Student: The target is a bacterial DUF721 domain-containing protein: MARSEPKSLESLLPRVLARLAGESGKGHALAPVWEAVVGPHLARHTTPQALHGTTLVVAVTGAQWAQSLESEAASLCEQLNARLGPDTVKSLSFTFQVARR

The starting binder is a nanobody, numbered sequentially along its chain: QVQLVESGGGLVQAGGSLRLSCAASRSSISNYAIGWYRQAPGKQRELVADITSGGFKLYADSVKGRFTIARDNAKNTAYLQMNSLKPEDTAVYYCNAALPSNPDTDLWGQGTQVTVSS

Predicted complex (target, then binder):
């Protein structure tokens, strides 16, 4: 009975997404991993844009979201790395984006 | 079709505490993220606290250290413990249940009033 297959493919997808995000302009590829960690409520106001080295750049629609995320940064990085691979994200950086219409 | 009912609101003096409950029926909320929103008169609805299906918690800065969100999936219920209440916390509080990929299917309770007198 194969109880561990085919988990290796699912384990590799987030790491492929992390590599793509590290190549400039590919941060959108991390959106599913981001939403899985922060949940649908917060994901509506936050968007992963890029992974520069170990810094994940996140666009937010308001300063309150950056403040909230920063206060939980250690936990967020830990949970992101559980999916993306160890030591993938060590810090968050924020950019501000006007709410879309 | 999950139904959400909030309870536990009321009138309390500043510095007091209240515990809100969000009871779900018909289906399990274990796969939902549960958010508490509040809306004061003349203001936009704001997210106050959020707990994911995996247990990650987030709070608005205005309530951090005073409010605690929790879930008990076995009782199909989420809670918001509100301590050190301030008059600025006066609002109708709503429970919201959401799935990751479909915001148009969010479930809302009818709300429970919290009034904090000075």
């Amino acid at each position: 009975m194969a109880r561990s297959e085919p988990k290796s493919l699912e384990s590799l997808l987030p790491r492929v997404l992390a590599r793509l995000a590290g190549e400039s302009g590919k941060g959108h590829a991390l959106a599913p991993v981001w939403e899985a960690v922060v949940g649908p409520h917060l994901a509506r106001h936050t968007t992963p844009q890029a992974l520069h080295g170990t810094t994940l750049v996140v666009a937010v629609t308001g300063a309150q979201w950056a403040q909230s995320l920063e206060s939980e940064a250690a936990s967020l990085c830990e949970q992101l790395n559980a999916r993306l691979g160890p030591d993938t994200v060590k810090s968050l950086s924020f950019t501000f984006q006007v709410a879309r219409r | 079709q999950v139904q959400l009912v909030e309870s536990g609101g009321g009138l309390v003096q500043a510095g007091g505490s209240l515990r809100l409950s969000c009871a779900a029926s018909r289906s399990s909320i274990s796969n939902y993220a549960i958010g508490w929103y509040r809306q004061a008169p003349g203001k936009q609805r704001e997210l106050v606290a959020d707990i994911t299906s995996g247990g990650f918690k987030l709070y608005a800065d205005s309530v951090k250290g005073r409010f605690t969100i929790a879930r008990d999936n076995a009782k199909n219920t989420a809670y918001l413990q509100m301590n050190s209440l301030k008059p600025e916390d006066t609002a109708v509080y709503y429970c919201n249940a959401a799935l990751p990929s479909n915001p148009d299917t969010d479930l809302w309770g009818q709300g429970t009033q919290v009034t904090v007198s000075s």

Where do they meet?

Tutor: On a mostly helical patch of the target, covering much of E35 to R44 and A63 to Q79. The binder's CDR1 and CDR3 face the first stretch, CDR2 reaches mainly the second, and framework residues touch both. All structures and outcomes here are computed, not measured.

Student: The first step swaps binder I34, which grazes target H41 from CDR1, and D106, which salt-bridges target R44 from CDR3. Is binding diminished with I34T and D106Y?

Tutor: Yes, predicted binding is diminished, and no reliable pose emerges. Tyrosine lacks the charge to pair with arginine, though either swap could be responsible.

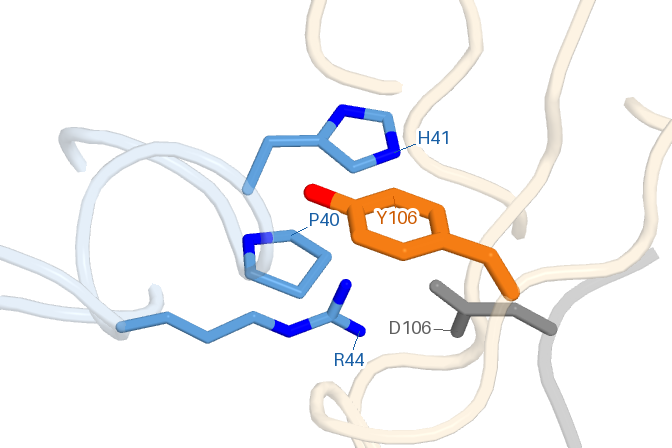
D106Y near target P40, H41 and R44, with the variant laid onto the earlier pose (old side chain gray, new orange, target blue). In every panel, a dashed line is a polar contact in that particular model; the text follows the consensus of the predictions, so the two can differ.

Student: In CDR2, Y59's backbone hydrogen-bonds to target S68, while CDR3's P103 rests against target R44. Are Y59F and P103N an improvement?

Tutor: No, a predicted regression, with the docking uncertain. Phenylalanine could keep a backbone bond, so losing proline's rigidity may matter, but neither swap is isolated.

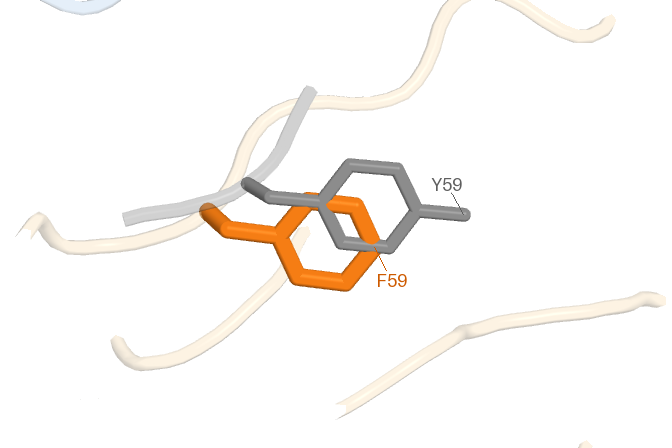
Y59F, with no target residue close enough to draw.

Student: CDR2's L58 packs against target L42, S68 and E72. Does L58S, with I34N beside target H41, reduce the binder's hold?

Tutor: Yes, the modelled hold is greatly reduced, and placement is doubtful. Serine probably leaves leucine's space unfilled, while asparagine may disturb the core, where position 34 usually points.

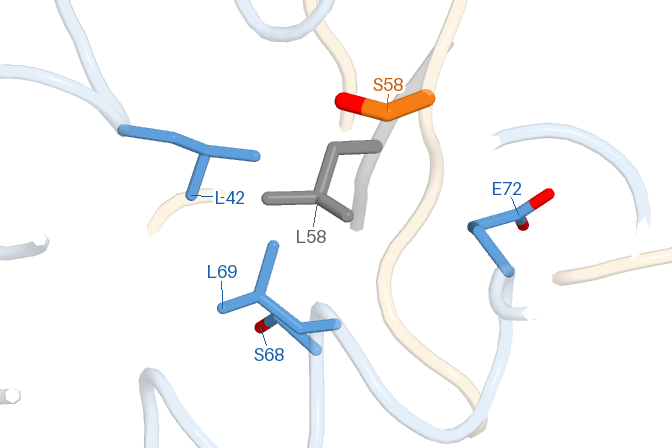
L58S with target L42, S68, L69 and E72.

Student: CDR1's G35 brushes target H41, and CDR3's S101 brushes target E35. Is it correct that G35P with S101Y outperforms the best design so far?

Tutor: No, it is predicted to underperform badly, without a dependable pose. Such light contacts explain little, though proline could distort the binder's strand.

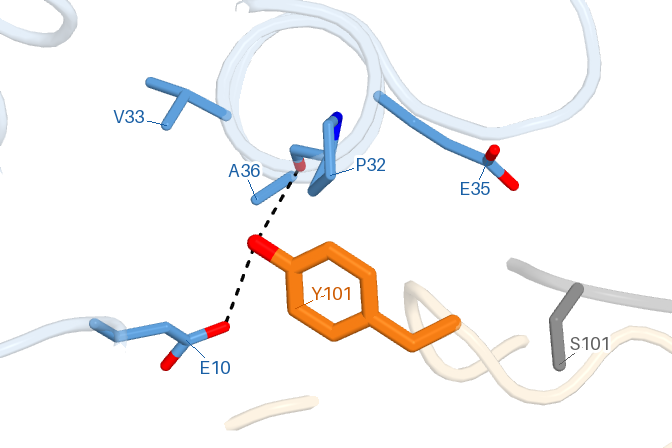
S101Y with target E10, P32, V33, E35 and A36.

Student: If D106S were the only change, replacing the binder's salt-bridge partner for target R44, would binding stay the same?

Tutor: No, computed binding falls sharply, and the pose becomes uncertain. This lone swap suggests that the charge pair helps anchor CDR3.

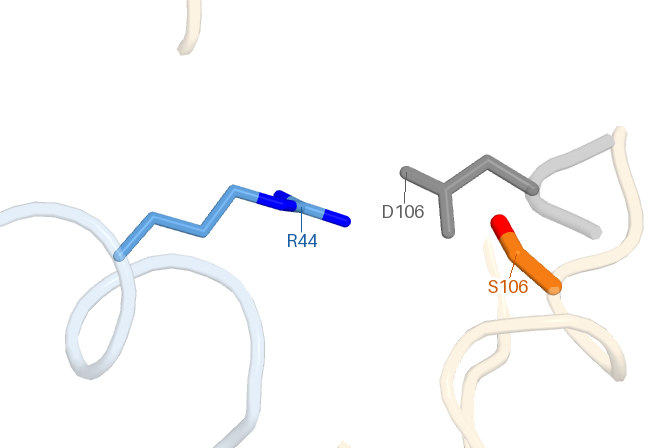
D106S with target R44.

Student: Is binding diminished when Y59F and D106S are combined, at the positions touching target S68 and R44?

Tutor: Yes, greatly, in the prediction, with no trustworthy docking. D106S alone does that much, so we learn little about Y59F.

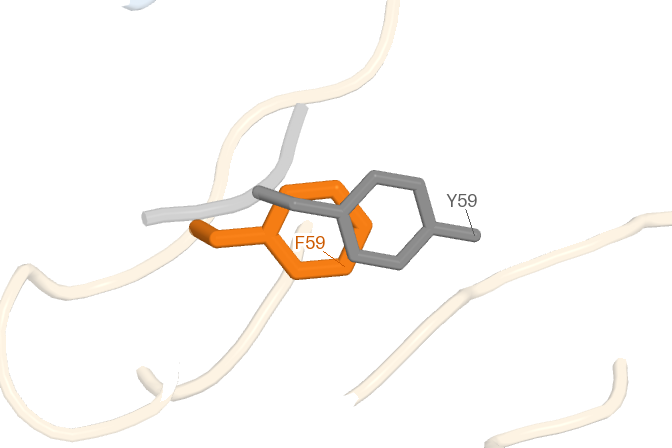
Y59F, with no target residue within drawing range.

Student: Is L58T alone an improvement, where leucine lies against target L42, S68 and E72?

Tutor: No, a large predicted regression, with the binder's position unresolved. Threonine is shorter and more polar, and probably cannot fill that space.

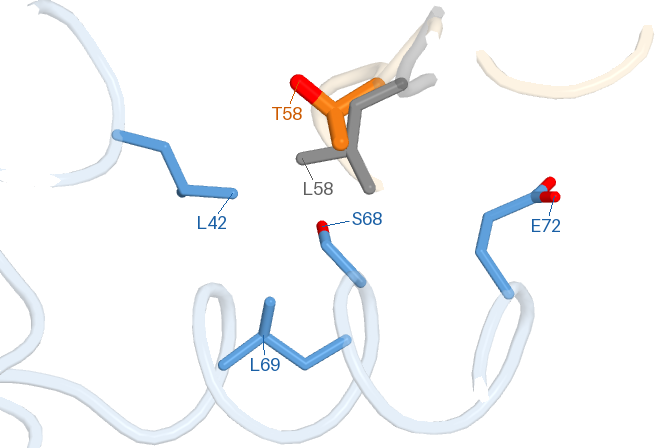
L58T with target L42, S68, L69 and E72.

Student: CDR3's L99 only skims target P40. Does L99I reduce the hold?

Tutor: Yes, the expected hold is reduced, and no convincing pose appears. The contacts don't explain it; branching nearer the backbone may reshape the loop.

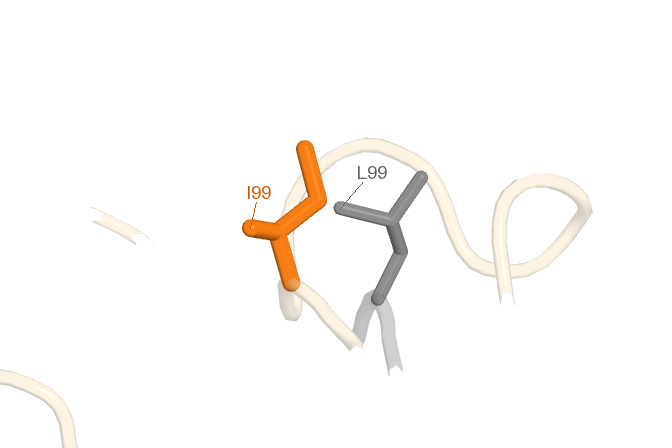
L99I, with no target residue near enough to show.

Student: CDR3's A98 sits against target P40 and H41, and D106 pairs with target R44. Does A98L with D106N outperform the best design so far?

Tutor: No, it is predicted to do far worse, with an unsettled pose. Leucine may crowd the contact, and asparagine keeps aspartate's shape but loses its charge. Either might suffice.

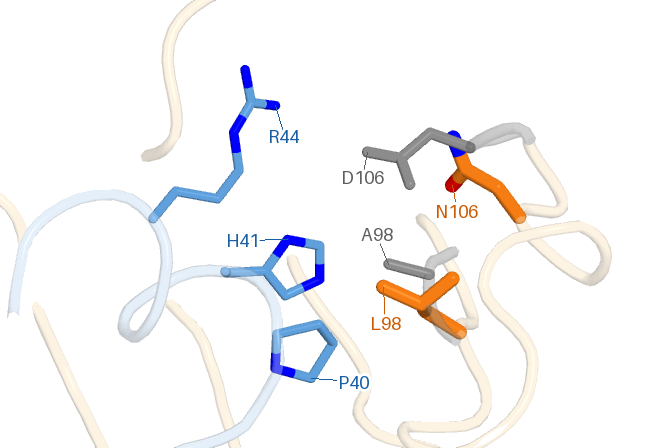
A98L and D106N with target P40, H41 and R44.

Student: With only A98F, at that contact with target P40 and H41, would binding stay the same?

Tutor: No, predicted binding drops steeply, leaving no credible pose. As with leucine, the likely trouble is too much bulk. The starting design remains the best so far.

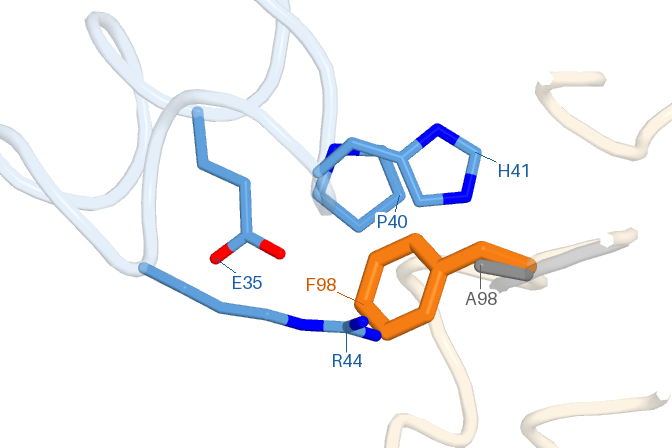
A98F with target E35, P40, H41 and R44, the variant laid onto the earlier pose.

Student: In CDR3, P100 packs against target E35, which S101 just brushes. Is binding diminished with P100N and S101D?

Tutor: No, predicted binding is greatly enhanced, and both swaps carry forward. N100 still packs against target E35, and D101 hydrogen-bonds to it through the backbone, despite bringing like charges together. Removing proline may let the loop settle better, but the credit cannot be divided.

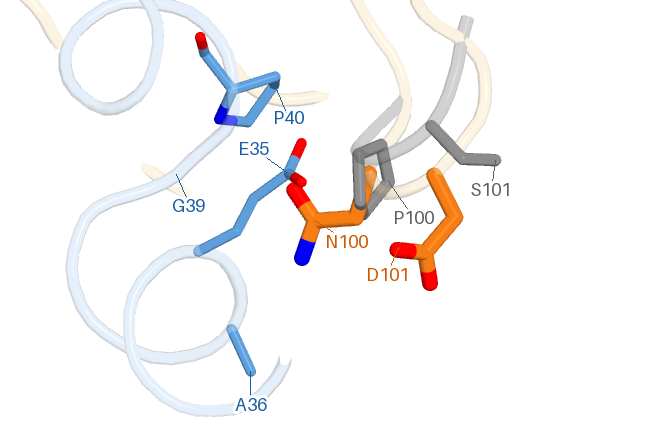
P100N and S101D with target E35, A36, G39 and P40.

Student: CDR2's F56 now lies on target E72 and L76. Is F56I an improvement?

Tutor: Yes, a predicted improvement, and it is kept. I56 also reaches target S75 and Q79, so a compact, branched hydrophobe seems to fit this helix better than a flat ring. Meanwhile, target H41 trades its contacts with binder D50, N96 and A98 for hydrogen bonds to Y37 and the backbones of A33 and G35.

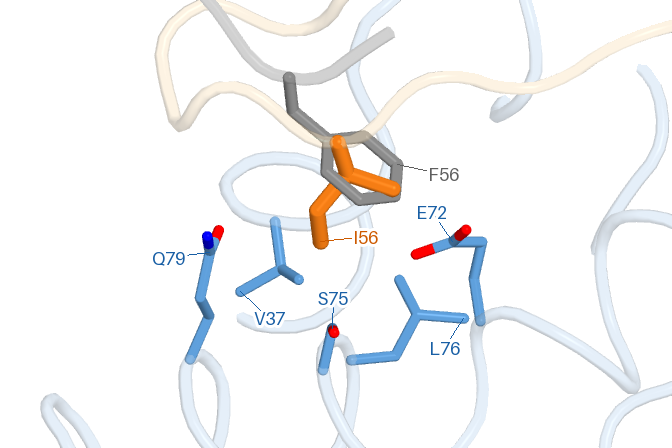
F56I with target V37, E72, S75, L76 and Q79.

Student: Here L58 still touches target L42, S68 and E72, while N100 packs on target A36 and hydrogen-bonds to its backbone. Do L58T and N100V reduce the hold?

Tutor: Yes, the modelled hold is much weaker. T58 touches target L42, W65 and S68 but loses E72. V100 packs against target E35 and A36 without the hydrogen bond. L58T's earlier result makes it a suspect, though valine may contribute.

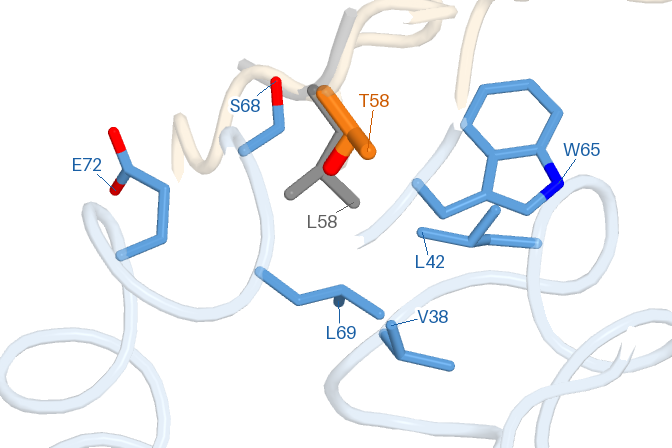
L58T with target V38, L42, W65, S68, L69 and E72.

Student: I56 covers target E72, S75, L76 and Q79, while D101 now has no lasting target contact. Does I56A with D101N outperform the best design so far?

Tutor: No, it underperforms in the prediction. A56 merely grazes target Q79. N101 hydrogen-bonds to target E35 and, through backbone, to R44, and target H41 returns to its earlier partners. The lost hydrophobic packing probably outweighs the new bonds.

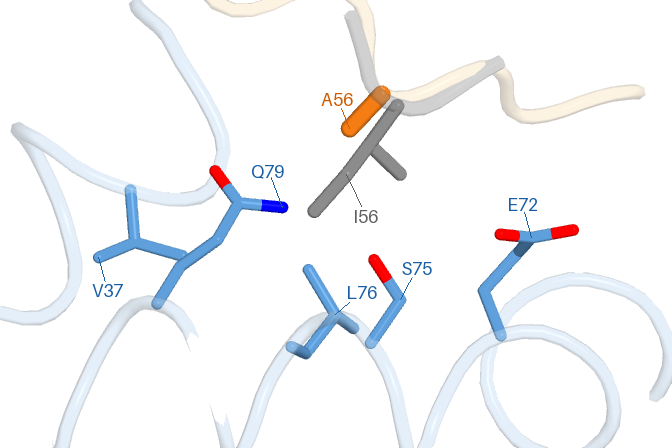
I56A with target V37, E72, S75, L76 and Q79.

Student: CDR1's A33 packs on target P40 and makes a backbone bond to H41, and I56 lies along the target's E72 to Q79 stretch. With just A33G and I56F, would binding stay the same?

Tutor: No, it is predicted to decrease. G33 hardly reaches target H41, and F56 covers only target E72 and L76. Binder D61 gains contacts with target W65 and A66, but binder G54 loses its backbone bond to target Q79. This fits a preference for isoleucine, although losing alanine's methyl may also cost something.

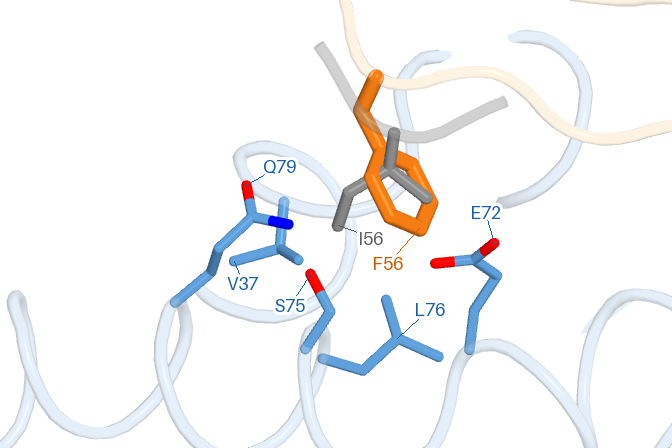
I56F with target V37, E72, S75, L76 and Q79.

Student: Neither S53 in CDR2 nor D101 in CDR3 keeps steady contact with the target. Is binding diminished with S53T and D101K?

Tutor: No, predicted binding is enhanced, and both are kept. T53 still has no steady contact. K101 salt-bridges target E35, packs against E35 and A43, and makes a backbone bond to R44. Matching an acid with a positive charge is the likely gain, though the swaps are not separated. Target H41 again pairs with binder D50, N96 and A98, an arrangement seen in both gains and losses.

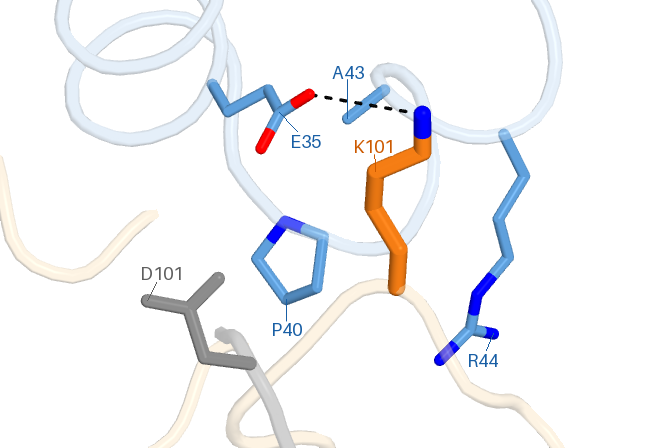
D101K with target E35, P40, A43 and R44, the old binder laid onto the new pose.

Student: Which design is best overall?

Tutor: That last one, which differs from the start by S53T, F56I, P100N and S101K. It has a confidently modelled interface and far better predicted binding. Its sequence is: QVQLVESGGGLVQAGGSLRLSCAASRSSISNYAIGWYRQAPGKQRELVADITTGGIKLYADSVKGRFTIARDNAKNTAYLQMNSLKPEDTAVYYCNAALNKNPDTDLWGQGTQVTVSS

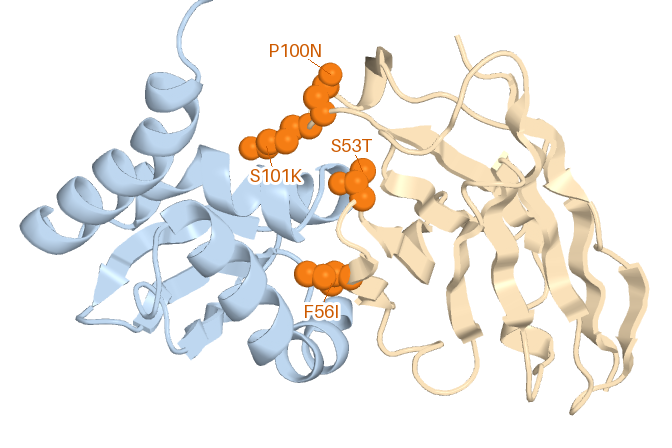
The final complex, target pale blue and binder pale orange, with side chains that differ from the start as orange spheres.

Student: So what does this target want from a binder?

Tutor: The predictions favor complementary charges on CDR3: aspartate at 106 for target R44, and probably lysine at 101 for target E35, with asparagine beside it at 100. On CDR2, they favor hydrophobic side chains of the right shape: isoleucine at 56 against target L76 and its neighbors, and leucine at 58 against target L42, S68 and E72.

Between these patches, target P40 and H41 appear to suit small alanines at binder 33 and 98, with D50 and N96 hydrogen-bonding to the histidine. Binder L47 and residues 59 to 61 and 64 complete the contact along target Q64 to S68.

The predictions argue against neutralizing binder 106, adding bulk at 98, shortening 58, or putting alanine or phenylalanine at 56. Even a lightly touching position deserves care, since the mild L99I swap weakens predicted binding.